# Side-chain changes in a nanobody against a DUF2493 domain-containing protein

The target is a DUF2493 domain-containing protein from Pelotomaculum sp.

Target sequence: MIVIICGDRNWTDEDTIDEYIKTLPPNSTIIHGNYRGVDKKAAKLGTLRGHRVIPMDAEWSKYRRGAGPIRNRRMLEEGQPDLVVAFHDDLSRSKGTADMLGQAEARGIPTEVRRSKQY

Starting nanobody, numbered sequentially along the chain: QLQLVESGGGLVQAGGSLRLSCTASGFASLMGWFRQGPGKEREFVASIAWHGGRTYYADSVKGRFTISRDNAKNTLYLQMNSLKSEDTAVYYCAAARPRYIDEVSSESGFNYWGKGTRVTVSS

Co-folded model of the target and the binder:
């Protein structure tokens, strides 16, 4: 299974991420944007559980404000994911997570949003 | 942006069957049916997730109603069997975009709505 994981760059709830990653079939692929918070935590947890982990950094020096959306498009085009999973309590506070989800939906790729236990 | 159009409502005798359809103008990860009976609040009926086809039903319709979707046509269906007078309602197609995983049956989890189709079950 190929999944994009994204979300809150200030996310602290590793257990919620691990609960999801536990459900992945063996030898799944996790694609992420290599930011702090959800991205880095998902990369760590995915590696610990034996999944393939592919970071895709935004190229801020090359594209400035457009770097995030361009990287999100690359993740969909190059990754060809089965699902996009976001960890975030309030999508109105994150243009990057909202953009990732919106691009996936426009391509007919399913999306899920998971909230922290404290929500 | 996402538009939902219901069809298939009508008058049917108790014990009968009816199939509702909802055509969507685009993809949504979670789609469902709600209904509002005379003098009642709108209530959850059923929902279906795109991936894996996972389905959720209100207790009052389990075993009688079947939700399904045709992703190629962006169309949602509700097969209603063994209809009862208490099933009389306006039925609304709804969609979640994006889908919150823990909100499969609440109105707040669905942000796109059709205008509804009326189902009347006569005795």

All structures and shifts in binding described here are predictions, not measurements.

## Trial 1: R99S/I101Y

In the binder's CDR3, R99 forms a salt bridge with target E112, while I101 rests on target E112 and R114. Both hydrogen-bond, backbone to backbone, with V113 in the same target strand. Built from the starting design, R99S/I101Y is predicted to be the stronger binder and becomes the reference, the design that is carried forward.

The backbone pairing survives. S99 gives up the salt bridge for a hydrogen bond to the target T111 backbone, and Y101 covers the same residues as the isoleucine. Binder R54 now pairs with target E112, although binder R97 loses its salt bridge to target E105. A small residue and a broad ring may suit this strand, but neither change can be credited alone.

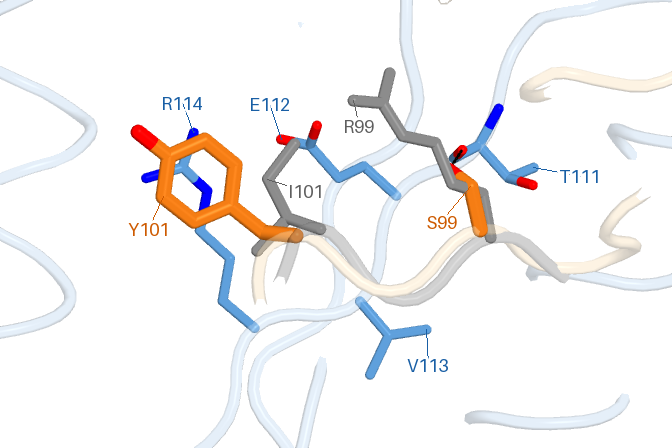
R99S/I101Y beside target T111 to R114, with old side chains gray, new ones orange and target residues blue. In every panel, a dashed line is a polar contact in that particular model; the discussion ignores those that don't recur across predictions.

## Trial 2: P98N

Binder P98, also in CDR3, lies against the hydrophobic target residues L101 and V113. With P98N, predicted affinity falls far below that of the reference.

The variant cannot be placed reliably on the target, so there are no new contacts to read. Asparagine may be too polar, or the wrong shape, for this spot.

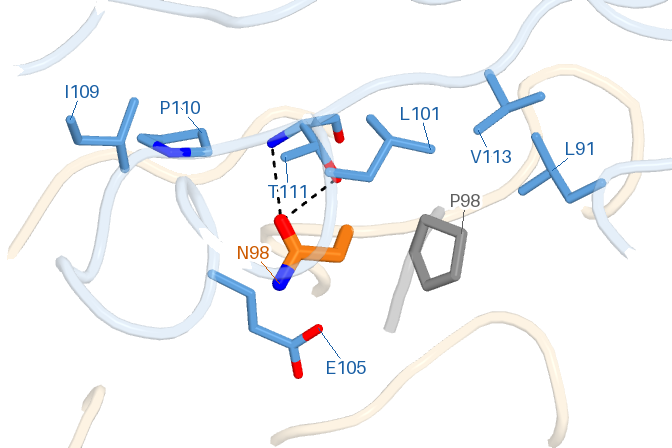
P98N with target L101, E105, T111 and V113.

## Trial 3: F27Y/Y101H

In the binder, F27 of CDR1 touches the target loop at G108 and P110, and Y101 lies over target E112 and R114. Together, F27Y/Y101H weakens modelled binding, and the reference stands.

Y27 adds a contact with target I109, and H101 keeps the tyrosine's partners. Binder H51 reaches target M1 and L83, while binder W50 leaves L83 and binder R54 loses its salt bridge. Both changes make a packing ring more polar, which could be the cost, but their effects are not separated.

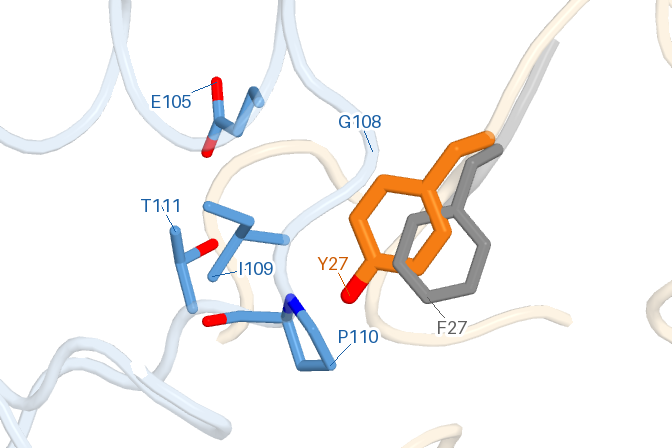
F27Y with target E105, G108, I109 and P110.

## Trial 4: Y101D

This change alone replaces the binder ring that covers target E112 and R114. Under Y101D, binding is predicted to be worse, so the tyrosine stays.

D101 keeps those neighbors and the backbone bond to target V113, and even adds a salt bridge with R114. An ion pair has to pay for shedding water, and this one probably returns less than a broad ring laid across two long side chains.

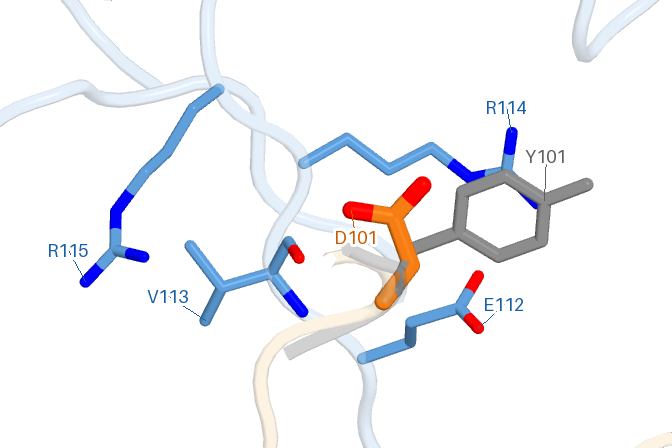
Y101D with target E112, V113, R114 and R115.

## Trial 5: W50Y/P98T

Binder W50, in CDR2, contacts target L83 and P110, while binder P98 sits against target L101 and V113. Made from the reference, the W50Y/P98T variant is computed to bind more strongly and takes its place.

Y50 keeps only P110, and its neighbor H51 picks up target M1 and L83. T98 hydrogen-bonds to target E105 and T111 and fits along the strand from T111 to V113. Binder R97 gains a backbone hydrogen bond to T111 as S99 loses a bond there. Threonine offers a hydroxyl on a compact, branched side chain, which may explain why it is accommodated where asparagine is not. Its share of the gain is unknown.

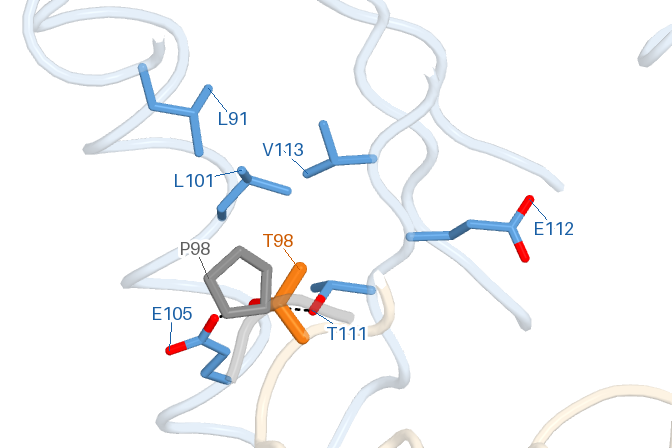
P98T with target L101, E105, T111, E112 and V113.

## Trial 6: Y50R

Binder Y50 touches just P110 in the target loop. With Y50R, predicted affinity improves, and this variant becomes the reference.

R50 also rests on P110 and finds no charged partner. Binder R54 loses its salt bridge to target E112, and binder T98 trades contacts with target E105 and E112 for a hydrogen bond to the T111 backbone. These contacts do not clearly explain the gain.

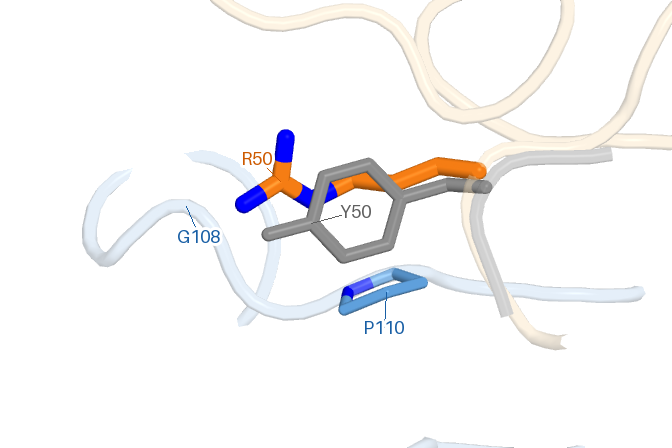
Y50R with target G108 and P110.

## Trial 7: F27H/S29Q

In the reference CDR1, F27 spans target E105, in a helix, and the following loop at G108, I109 and P110. Binder S29 hydrogen-bonds to the target T111 backbone. F27H/S29Q greatly weakens predicted binding and is not kept.

H27 only grazes E105. Q29 touches target E105, P110 and T111 and bonds to the backbone of I109 and T111, but binder R97 and T98 each lose a hydrogen bond to T111. Lost phenyl packing is a plausible cause, as is the longer glutamine intruding on CDR3.

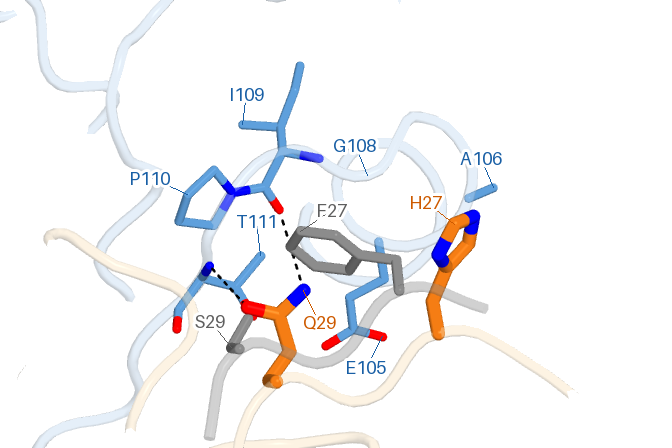
F27H/S29Q with target E105 and G108 to T111.

## Trial 8: H51D

Binder H51, in CDR2, sits on a nonpolar patch made of target M1, L83 and P110. Under H51D, modelled binding is worse, and the histidine stays.

D51 loses M1 and brings its negative charge close to target E112. Reduced packing and repulsion probably both contribute, and the return of the salt bridge between binder R54 and E112 does not make up the difference.

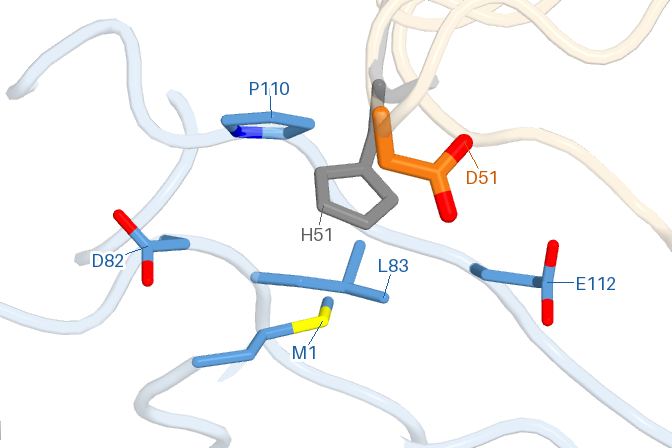
H51D with target M1, L83, P110 and E112.

## Trial 9: S99V

Binder S99 pairs its backbone with those of target T111 and V113. The S99V variant is predicted to be a weaker binder than the reference and is set aside.

V99 preserves the pairing and leans on target E112, while binder Y101 loses its contact with that residue and binder R54 regains its salt bridge. The branched side chain may compete with the tyrosine for room, which would favor keeping position 99 small.

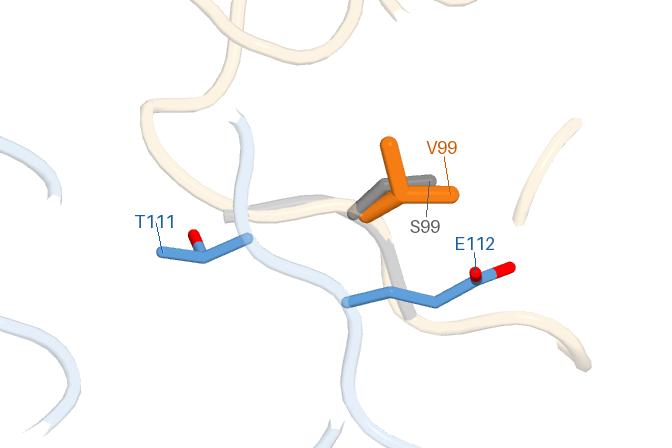
S99V with target T111 and E112.

## Trial 10: E103M

Further along CDR3, binder E103 forms a salt bridge with R115, just past the end of the target strand. Computed affinity drops with E103M, so the reference is unchanged.

M103 still lies against R115, and no other contact shifts. Methionine has similar reach but no charge, which suggests that the ion pair itself is useful.

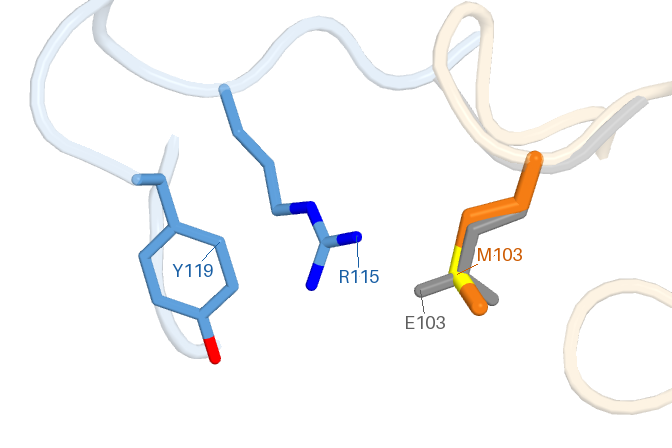
E103M with target R115 and Y119.

## Trial 11: Y100E

Binder Y100, in the middle of CDR3, rests against target V113 and R115. Y100E sharply weakens predicted binding and is dropped.

No dependable bound arrangement emerges. The likely trouble is that the change removes a large packing surface and puts a carboxylate beside the nonpolar V113, a cost that the nearby arginine apparently cannot repay.

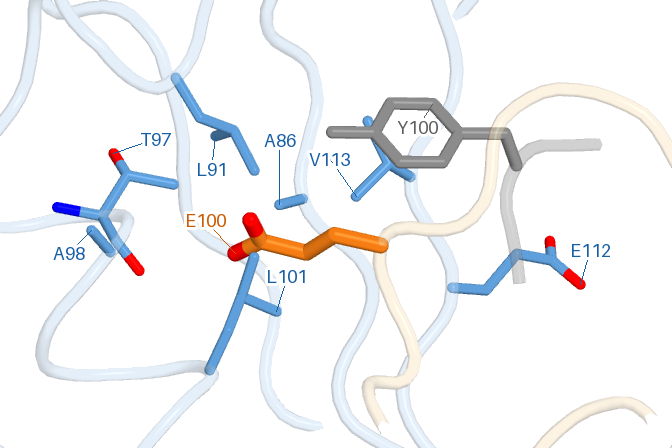
Y100E laid onto the reference pose, with target L91, L101 and V113 among the residues drawn.

## Trial 12: F27H/D102Y

Binder F27 covers target E105 and G108 to P110, and D102 in CDR3 forms a salt bridge with target R115. Under F27H/D102Y, binding is expected to be far worse, and the reference holds.

H27 retains only G108, and Y102 merely brushes target E19 and R115. Both variants containing H27 lose packing and fare badly, but neither isolates that change, and here the missing salt bridge could matter as much.

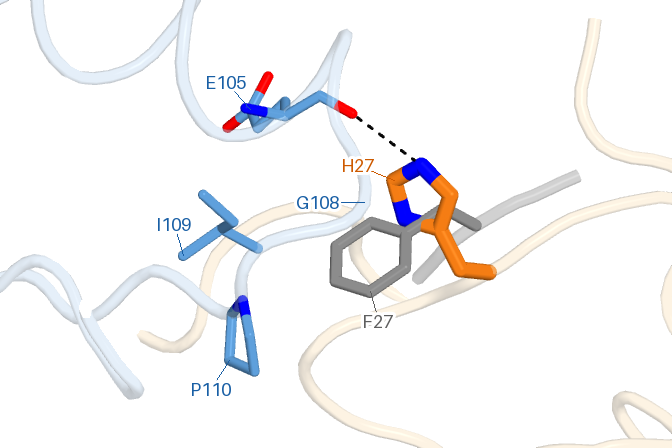
F27H with target E105, G108, I109 and P110.

## Trial 13: R50H

Binder R50 has target P110 as its only partner. Built from the reference, R50H is predicted to be neither clearly stronger nor weaker, so the arginine is retained.

H50 makes the same contact. Since histidine is mostly neutral, arginine's advantage over tyrosine probably does not depend on a full positive charge.

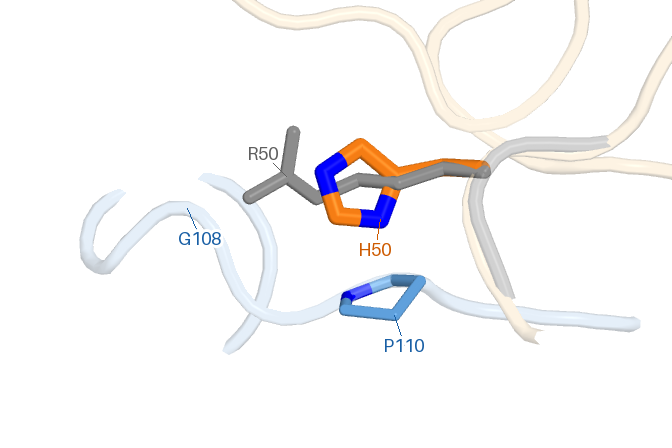
R50H with target G108 and P110.

## Trial 14: R97I/D102P

In CDR3, R97 lies against target E105 and makes a backbone hydrogen bond to target T111, while D102 pairs with target R115. With R97I/D102P, predicted affinity is greatly diminished, and neither change is kept.

The modelled placement is too uncertain to give contacts. Proline removes the acid and constrains the backbone next to the paired strand, and isoleucine removes a positive charge near E105. Either could be responsible.

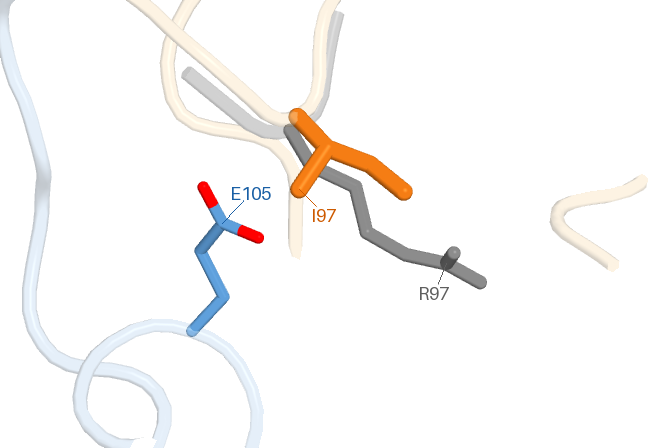
R97I laid onto the reference pose, with target E105.

## Trial 15: Y100S/E103L

Binder Y100 contacts target V113 and R115, and binder E103 pairs with that same arginine. Y100S/E103L severely weakens computed binding, leaving the reference in place.

Again there is no trustworthy complex to inspect. The result fits the earlier single changes, in which losing the ring at 100 is very costly and losing the acid at 103 less so. Both losses probably contribute here.

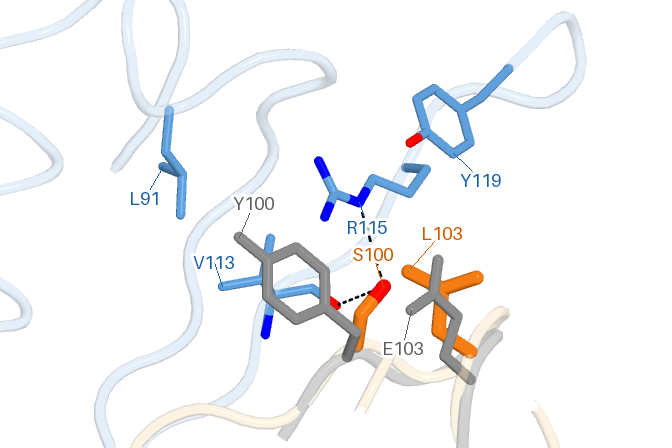
Y100S/E103L with target L91, V113, R115 and Y119.

## Trial 16: S99Y/D102W

Binder S99 runs along the backbone of target T111 and V113, and binder D102 holds target R115 by charge. Under S99Y/D102W, predicted binding is much worse, and the variant is discarded.

Its position on the target cannot be assigned with confidence. Since even valine is unfavorable at 99, tyrosine may crowd the strand pairing, while tryptophan at 102 adds bulk and gives up the salt bridge.

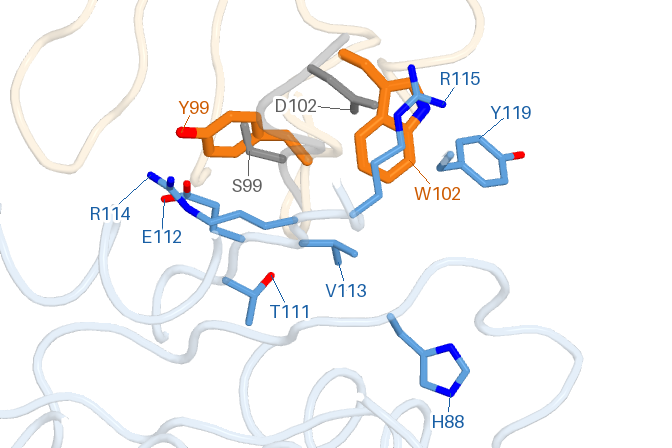
S99Y/D102W with target H88, T111 to R115, and Y119.

## Trial 17: D102E/E103Q

Binder D102 and E103 both form salt bridges with target R115. The D102E/E103Q variant is modelled as a weaker binder than the reference and is not carried forward.

E102 touches target R114 and R115 and bonds to the R115 backbone, while Q103 offers R115 a neutral hydrogen bond. Neither salt bridge survives, although 102 is still acidic. This suggests that side-chain length matters along with charge.

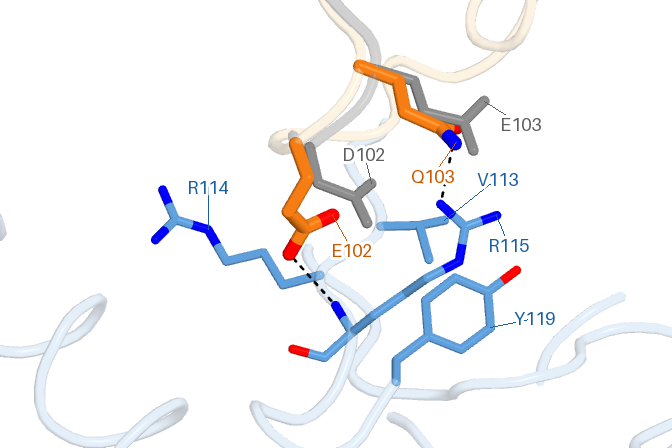
D102E/E103Q with target V113, R114, R115 and Y119.

## Trial 18: H51V

This change puts a small hydrophobic residue where binder H51 meets target M1, L83 and P110. With H51V, predicted affinity is lower, and the reference stands.

V51 keeps L83 and P110 but loses M1. Binder R54 regains target E112, and binder T98 swaps its bond to the target T111 backbone for contacts with E105 and E112. Aspartate and valine both fall short of M1, so histidine's reach may be what counts.

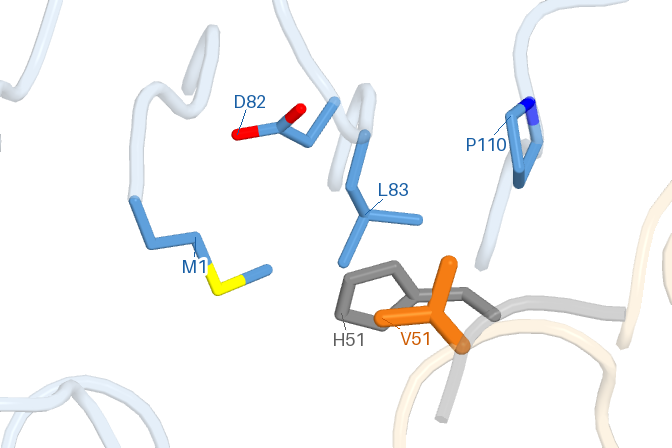
H51V with target M1, D82, L83 and P110.

## W50R/P98T/R99S/I101Y and what the target wants

The best design overall is the one from trial 6. It differs from the start by W50R/P98T/R99S/I101Y and is predicted to bind far better, with a confidently modelled interface.

Final sequence: QLQLVESGGGLVQAGGSLRLSCTASGFASLMGWFRQGPGKEREFVASIARHGGRTYYADSVKGRFTISRDNAKNTLYLQMNSLKSEDTAVYYCAAARTSYYDEVSSESGFNYWGKGTRVTVSS

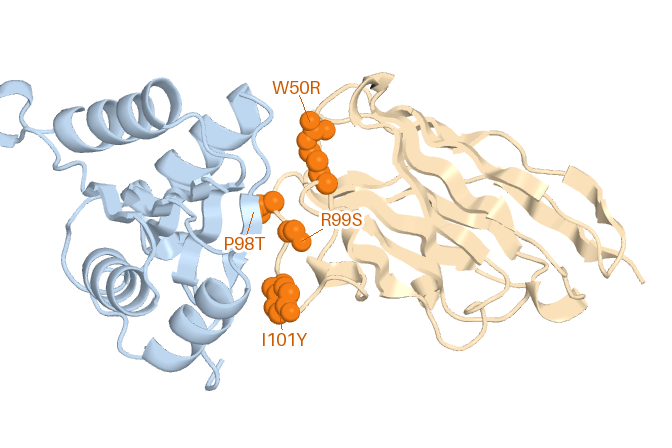
The whole final complex, with the target pale blue, the binder pale orange and the side chains that differ from the start as orange spheres.

The predictions favor a CDR3 that pairs its backbone with the target strand at T111 and V113. On the binder, that goes with a compact threonine at 98 and a small serine at 99, followed by tyrosines at 100 and 101 that cover the target side chains from E112 to R115. Binder D102 and E103 then supply negative charge to target R115.

Around the target's P110 loop, the favored binder has phenylalanine at 27, serine at 29 bonding to the target T111 backbone, arginine or histidine at 50, and histidine at 51 reaching target M1 and L83. Binder R97 lies against target E105. The preferences at 27, 29, 97 and 102 are less certain, because those positions change only in pairs.

The predictions argue against asparagine at binder position 98, bulk at 99, loss of the rings at 100 and 101, short side chains at 51, and removal of the acids facing target R115. An extra salt bridge is a poor guide by itself, since several variants gain one and are still predicted to bind more weakly.